# Fitting a minibinder to an *Alteromonas* AAA family ATPase

A protein surface that mixes hydrocarbon with positive charge poses a double problem: a binder must cover the nonpolar groups while leaving the charged ones either paired or in water. The site on this AAA family ATPase from *Alteromonas* was such a surface, with isoleucines and leucines lying among arginines and lysines, mostly on helices.

Target sequence: MTKRITVLVGPPCSGKSSYLKDFESDFVISSDRIVEILCRQHMLEYHEYFLLPKLHKIRIAHDKIFYKLVQHSKRFQHIVWDLTNLTQESRARIFVHYPGASFTAIQFDTPCGKNEVLKRELLQRNLERSRAQGKYIEESIIKSMVDKYERVNEDEGFSEILKLKVINIANK

Starting minibinder, 81 residues: QDENQIKVDISKEELKKGSKKTLKKIKKQIKKKLKERKDGKEYYSDSPDGLIIFNIEGNSYLLYGNAVFNLDDDDTDPVID

Predicted starting complex, target first:
Amino acid sequence: MTKRITVLVGPPCSGKSSYLKDFESDFVISSDRIVEILCRQHMLEYHEYFLLPKLHKIRIAHDKIFYKLVQHSKRFQHIVWDLTNLTQESRARIFVHYPGASFTAIQFDTPCGKNEVLKRELLQRNLERSRAQGKYIEESIIKSMVDKYERVNEDEGFSEILKLKVINIANK
Amino acid sequence: QDENQIKVDISKEELKKGSKKTLKKIKKQIKKKLKERKDGKEYYSDSPDGLIIFNIEGNSYLLYGNAVFNLDDDDTDPVID
Repeated sequence: MTKRITVLVGPPCSGKSSYLKDFESDFVISSDRIVEILCRQHMLEYHEYFLLPKLHKIRIAHDKIFYKLVQHSKRFQHIVWDLTNLTQESRARIFVHYPGASFTAIQFDTPCGKNEVLKRELLQRNLERSRAQGKYIEESIIKSMVDKYERVNEDEGFSEILKLKVINIANK
Repeated sequence: QDENQIKVDISKEELKKGSKKTLKKIKKQIKKKLKERKDGKEYYSDSPDGLIIFNIEGNSYLLYGNAVFNLDDDDTDPVID
């Protein structure tokens, strides 16, 4: 039985959540949902989570929960990895969990050239999302994520790569 | 114990049985206690991406969809699946 793994690739505010609303799958692993519940448990604002050092107890709790969800996912046929997955190294770790599976990358806002246009677009979307949902991310963190954003390459091991661009309908 | 965790009144022995009836009891108690908080936060739903951390007899558990995980040990198998 061949599993299907859908790997979302893109920085925050690239449209991953909107894409998933109508996407059929059996199990979704969402790092952002784990962050939200840990923030509520520890009385943190969403943006404060991303300022925590990597060895902070809350970051470690996130990783432990995430690992449990990864192991549990292996009983399903179509799994979605809903996180940024920005680097080839981070994407390669996914393949190790599902030997023999079929992997599809859905790449949002494919980086092109100097990426300054993408940075500006994501910073604007971040402000809009903060006003609508309260989910703000520090500007320097978004810029760093765009700088780290590596295109998905055909030699990485994906059987299919879809490239999507979210079109913002800005009322100004 | 974390004061923000929802406390569920189910014995650890009943939890180990892992029945669908036990899952329904857990969900019912969680929904009731969230309603009693009246804090306006919505951090649990029956959707596949809904999750919440709750407490049984001093131990922390994660509810995700229809699965319940023990957060206080390294076992990756759910206690309810």

All structures and binding effects here were model predictions, and experiments might show otherwise.

At the start, binder Tyr43, Leu51 and Ile53 gathered around target Ile37. Binder Phe69 and the following loop lay along a second target helix, around its Lys68. Each trial made one or two replacements in the running best, initially the starting design.

## The patch around target Ile37

Trial 1 changed tyrosine 43 to phenylalanine in the binder's third helix, and the prediction was a probable wash. Tyrosine had rested against target Ile37 and Arg40, whereas phenylalanine kept only Arg40. The hydroxyl appeared dispensable, but the replacement was not adopted.

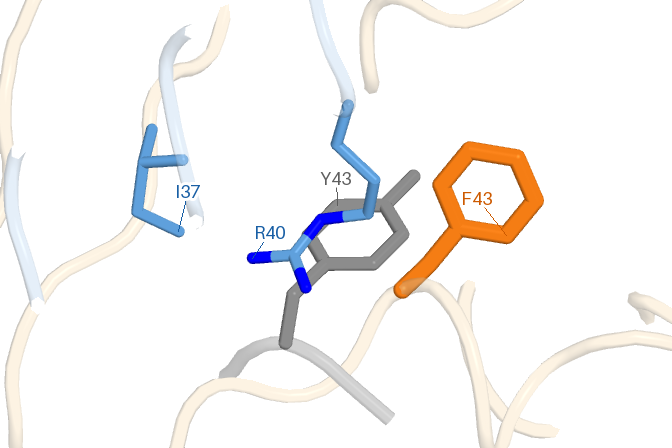
Tyrosine 43 to phenylalanine, with the old side chain in gray, the new in orange, and target Ile37 and Arg40 in blue. Each close-up shows one of several predicted models, with close polar atoms joined by dashes; the discussion ignores those that don't recur across predictions.

Trial 2 changed leucine 51 to phenylalanine in the first strand and proline 78 to glutamine in the terminal loop. The predicted outcome, compared with the running best, was a large loss. The ring added target Ile34 to leucine's partners, Arg33 and Ile37, while glutamine gave up proline's faint contact with target His72. The binder shifted, and its Tyr64 lost a hydrogen bond to the backbone of target Val28. A rigid ring may have fitted poorly, although either replacement could have been responsible.

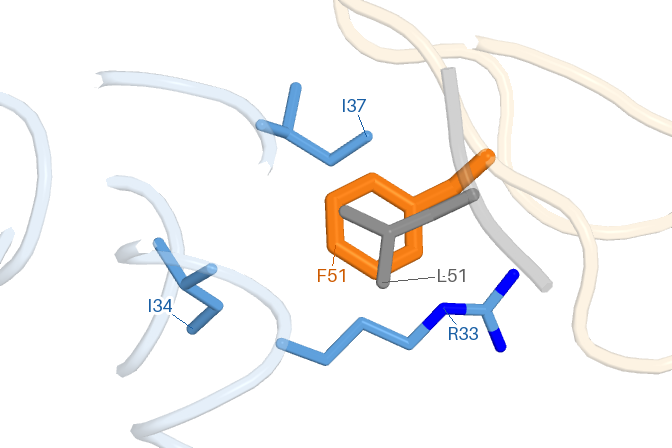
Leucine 51 to phenylalanine, beside target Arg33, Ile34 and Ile37.

Trial 3 combined aspartate 2 to tyrosine, near the amino terminus, with tyrosine 43 to phenylalanine. This form was predicted to perform better than the running best, and both replacements were kept. Aspartate had only grazed target Gln41, but tyrosine reached the target's nonpolar Leu38 and Ala61. Binder Phe43 again met only target Arg40. Since that replacement had been neutral alone, the gain probably came from Tyr2 or from the pairing.

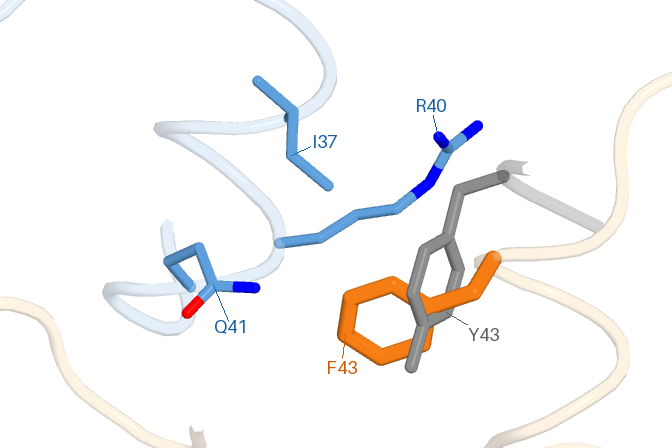
Tyrosine 43 to phenylalanine, with target Ile37, Arg40 and Gln41.

## Along target Lys68 and Arg40

In trial 4, the leucine 71 to serine variant was expected to bind more weakly than the running best. This loop leucine had leaned on target Lys68, which serine scarcely reached. Among other rearrangements, binder Phe69 lost target Leu69. Lysine carries its charge on a hydrocarbon stem, which a small polar neighbor probably covered less well.

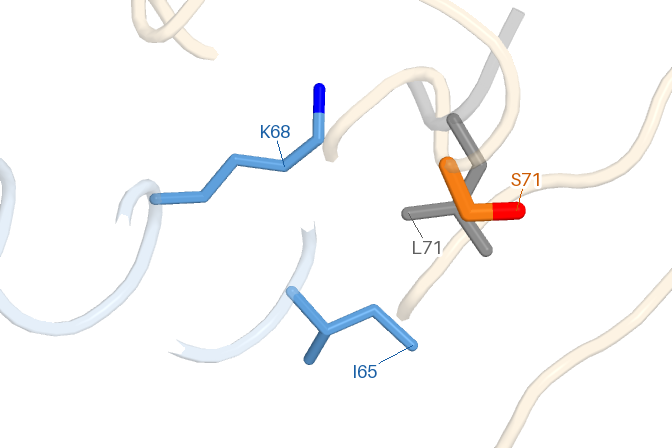
Leucine 71 to serine, near target Ile65 and Lys68.

When trial 5 introduced glycine 40 to leucine into the third helix, predicted binding improved, and the replacement was carried forward. Glycine had made no lasting contact, whereas leucine lay against target Arg40. Binder Phe43 also gained target Arg33 and Glu36, and binder Glu42 gained a backbone hydrogen bond to Arg33. Leucine may have both covered the Arg40 stem and steadied the helix, since it favors that conformation more than glycine does.

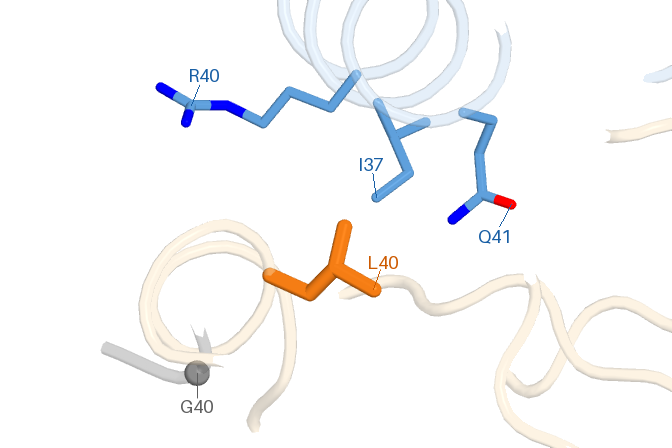
Glycine 40 to leucine, with the old binder superimposed on the new pose beside target Ile37, Arg40 and Gln41.

As for trial 6, phenylalanine 43 to histidine with isoleucine 53 to valine in the first strand, modelled binding ended up worse. Histidine retained target Arg40 and valine retained target Gln41, each adding a backbone hydrogen bond. However, both left target Ile37, and histidine also lost the target's Arg33 and Glu36. The new polar contacts apparently could not repay the lost nonpolar cover.

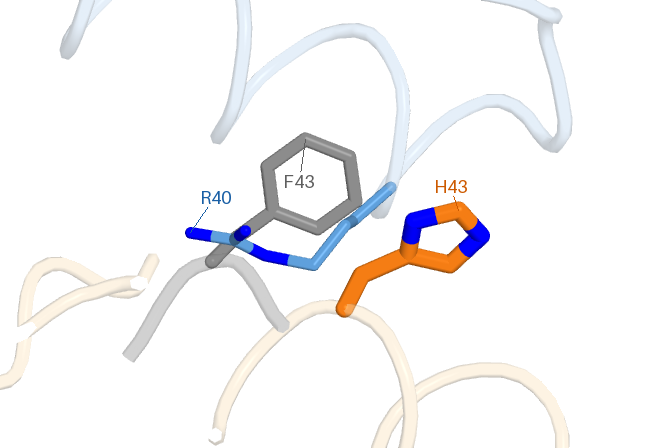
Phenylalanine 43 to histidine near target Arg40, with the old binder superimposed on the new pose.

## The binder's loops and third helix

Trial 7 changed aspartate 72 to glutamate and threonine 76 to tyrosine in the terminal loop: a probable impairment, by prediction. Neither acid at position 72 engaged the target steadily, and tyrosine met target Tyr67 and Gln71 just as threonine had. The contacts did not explain the decline.

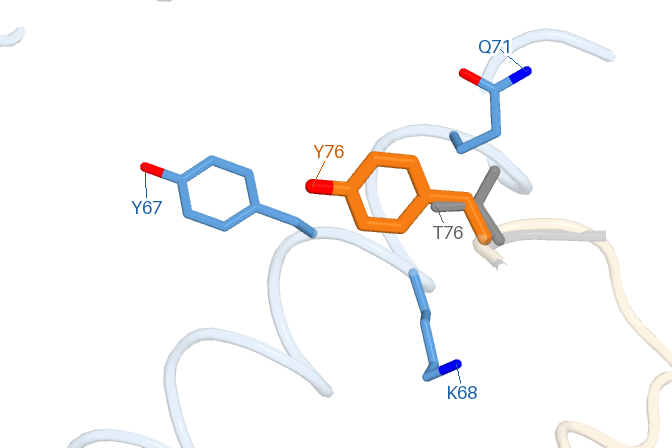
Threonine 76 to tyrosine, beside target Tyr67, Lys68 and Gln71.

In trial 8, the computed outcome for phenylalanine 43 to tyrosine with aspartate 49 to lysine was a loss against the running best. Tyrosine formed a hydrogen bond to target Arg40 but lost contact with target Arg33. Loop position 49 still touched target Val28, but now placed a positive charge near Arg33. Repulsion was a plausible cause, though the trial did not isolate it.

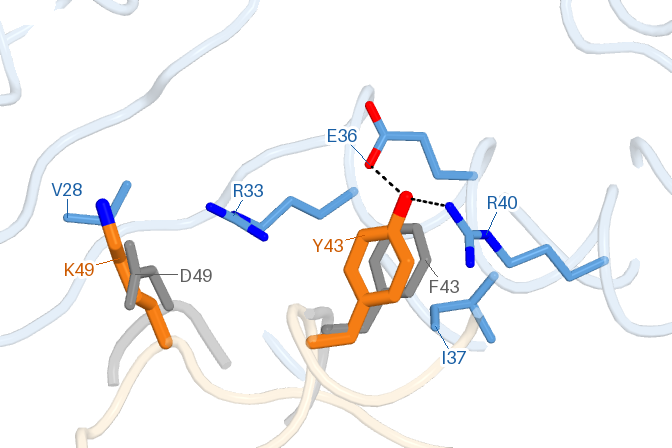
Phenylalanine 43 to tyrosine and aspartate 49 to lysine, with target Val28, Arg33, Glu36, Ile37 and Arg40.

The aspartate 73 to threonine form in trial 9 was predicted to perform worse than the running best. This loop position kept its backbone hydrogen bond to target Lys68 but lost the salt bridge, suggesting that the charge pair mattered. Farther away, the binder's third helix lost contacts with target Arg33 and Glu36.

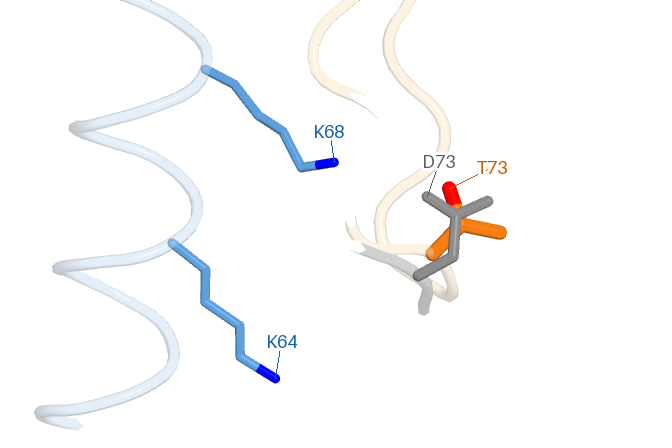
Aspartate 73 to threonine, near target Lys64 and Lys68.

For trial 10, tyrosine 2 to glycine with leucine 51 to arginine, binding was expected to be weaker than the running best's. Glycine surrendered target Leu38 and Ala61. Arginine kept target Ile37 and gained a backbone hydrogen bond to target Arg40, but left the target's Ile34 and brought like charge close to its Arg33. Both lost packing and repulsion may have contributed.

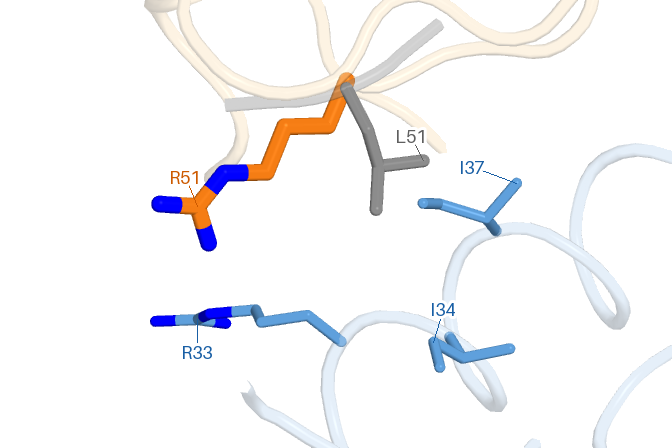
Leucine 51 to arginine, beside target Arg33, Ile34 and Ile37.

When trial 11 introduced phenylalanine 43 to tryptophan and threonine 76 to lysine, predicted binding declined sharply. Both positions kept their target partners, although binder Glu42 lost its backbone hydrogen bond to target Arg33. So small a change hardly explained so large a loss. The bulkier ring or the added positive charge might have been poorly tolerated.

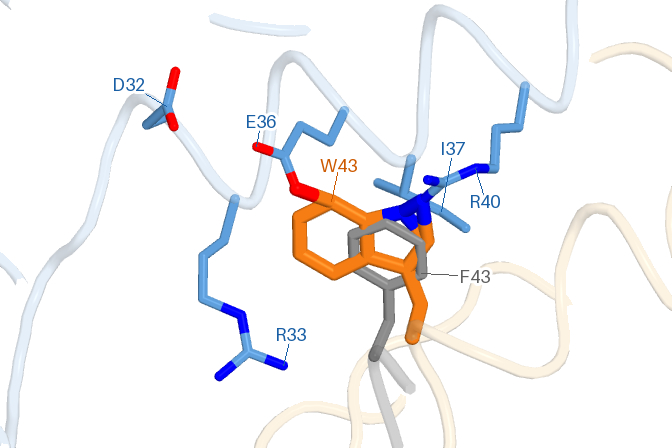
Phenylalanine 43 to tryptophan, with target Asp32, Arg33, Glu36, Ile37 and Arg40.

As for trial 12, asparagine 4 to glutamine with threonine 76 to glutamine, the binder ended up binding worse in the model. Binder Gln4 turned glancing loop contacts with target Gln41 and Met43 into closer ones, and Gln76 stayed against target Tyr67 and Gln71. Other contacts formed, but binder Asp74 lost a salt bridge to target Lys64. These mixed changes left the cause unclear.

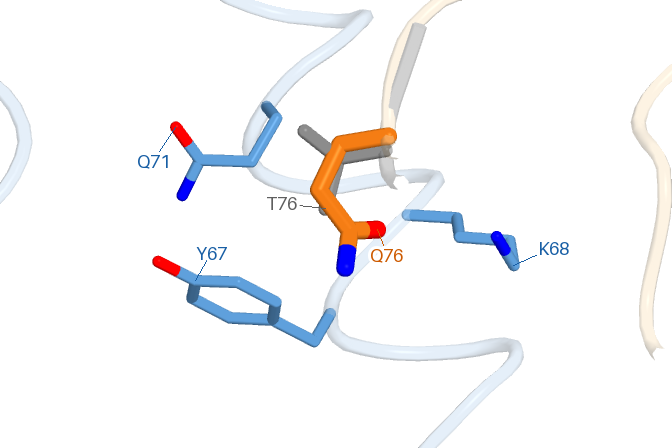
Threonine 76 to glutamine, beside target Tyr67, Lys68 and Gln71.

## The binder's strands and acidic tail

Trial 13 paired isoleucine 53 to valine with aspartate 81 to asparagine, and the prediction was a probable impairment, and a large one. Valine, one carbon smaller, again kept target Gln41 and lost target Ile37. At the binder's carboxyl end, neutral asparagine gave up the salt bridge to target Arg75. A nonpolar contact and a charge pair vanished together, so their costs could not be separated.

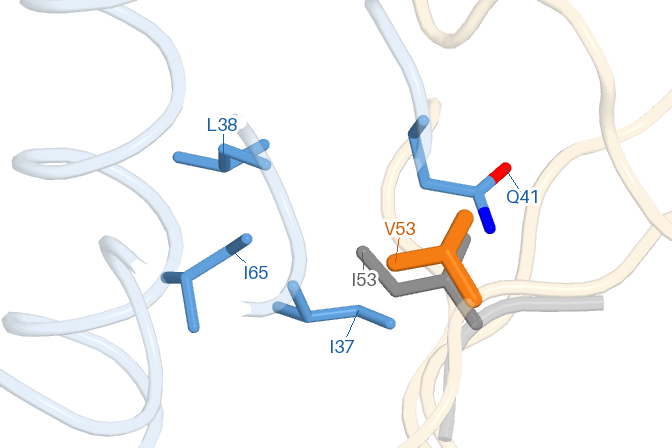
Isoleucine 53 to valine, with target Ile37, Leu38, Gln41 and Ile65.

Trial 14 changed glutamine 5 to leucine in the amino-terminal loop and phenylalanine 69 to aspartate in the third strand. The computed outcome was a severe loss, and the binder could no longer be placed reliably. Its Gln5 had merely brushed target Gln41, whereas Phe69 had covered target Lys68 and His72. Exchanging that ring for a carboxylate, which is costly to remove from water, seemed the likelier cause.

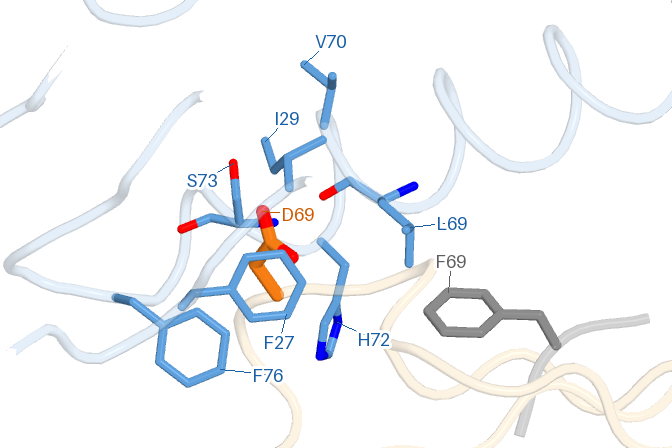
Phenylalanine 69 to aspartate, with the variant superimposed on the earlier pose near target Phe27, Leu69 and His72.

In trial 15, the form carrying isoleucine 52 to arginine and aspartate 73 to glutamate was predicted to perform worse than the running best. Strand position 52 only skimmed target Ile37 before and after. Glutamate kept the backbone hydrogen bond to target Lys68 but lost the salt bridge despite its charge, and the third helix lost contacts with target Arg33 and Arg40. Side-chain length may have mattered at position 73, though the new arginine could also have contributed.

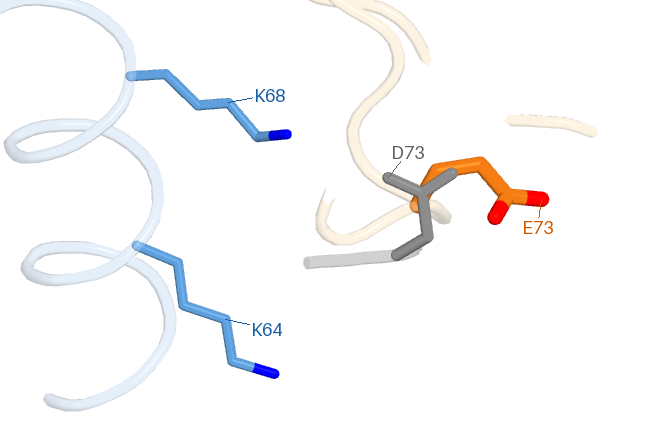
Aspartate 73 to glutamate, near target Lys64 and Lys68.

For trial 16, proline 48 to lysine with leucine 51 to methionine, binding was expected to be stronger than the running best's, and both replacements were kept. Methionine retained target Ile34 and Ile37 and added Arg33. Loop position 48 lost its contacts with target Asp26 and Phe27. Target Arg33 exchanged its hydrogen bond with binder Glu42 for a salt bridge with binder Asp46 and a hydrogen bond with binder Ser47. Flexible, uncharged methionine may have fitted where phenylalanine and arginine had not, or removing proline may have freed the loop.

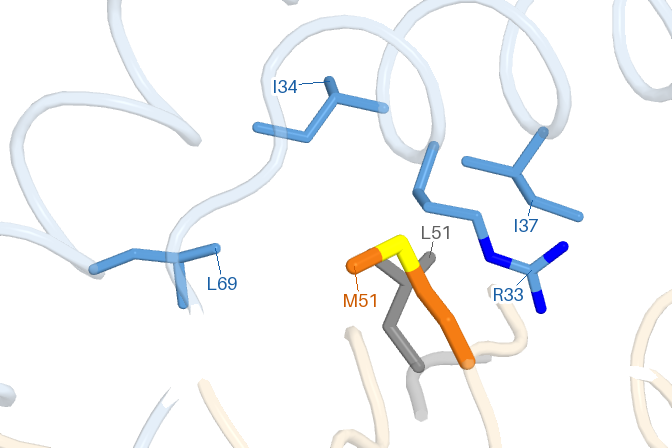
Leucine 51 to methionine, with target Arg33, Ile34, Ile37 and Leu69.

## The interface as a whole

Trial 16 gave the overall best design: QYENQIKVDISKEELKKGSKKTLKKIKKQIKKKLKERKDLKEFYSDSKDGMIIFNIEGNSYLLYGNAVFNLDDDDTDPVID

It carried aspartate 2 to tyrosine, glycine 40 to leucine, tyrosine 43 to phenylalanine, proline 48 to lysine and leucine 51 to methionine. Its predicted binding was far better than the starting design's. The interface was modelled with confidence, although Tyr2 was no longer among its steady contacts.

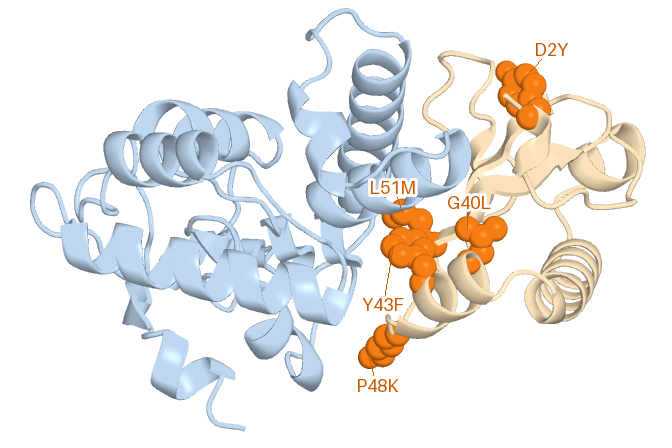
The final complex, with the target in pale blue, the binder in pale orange and side chains that differ from the start as orange spheres.

The predictions favored nonpolar cover over target Ile37 and the neighboring arginine stems, supplied by binder Leu40, Phe43, Met51 and Ile53. Along the other target helix, they favored keeping the binder's aromatic Phe69, aliphatic Leu71 and small Thr76. Short acids at binder positions 46, 73 and 81 paired with target Arg33, Lys68 and Arg75, respectively. Binder Tyr64, never varied, hydrogen-bonded to the target's strand.

The predictions disfavored serine at binder position 71 and loss of the salt bridge at 73. On the weaker evidence of paired replacements, they also disfavored positive charge at 49 or 51, a ring at 51, histidine or tryptophan at 43, a shorter side chain at 53, an acid at 69, larger residues at 76 and a neutral amide at 81.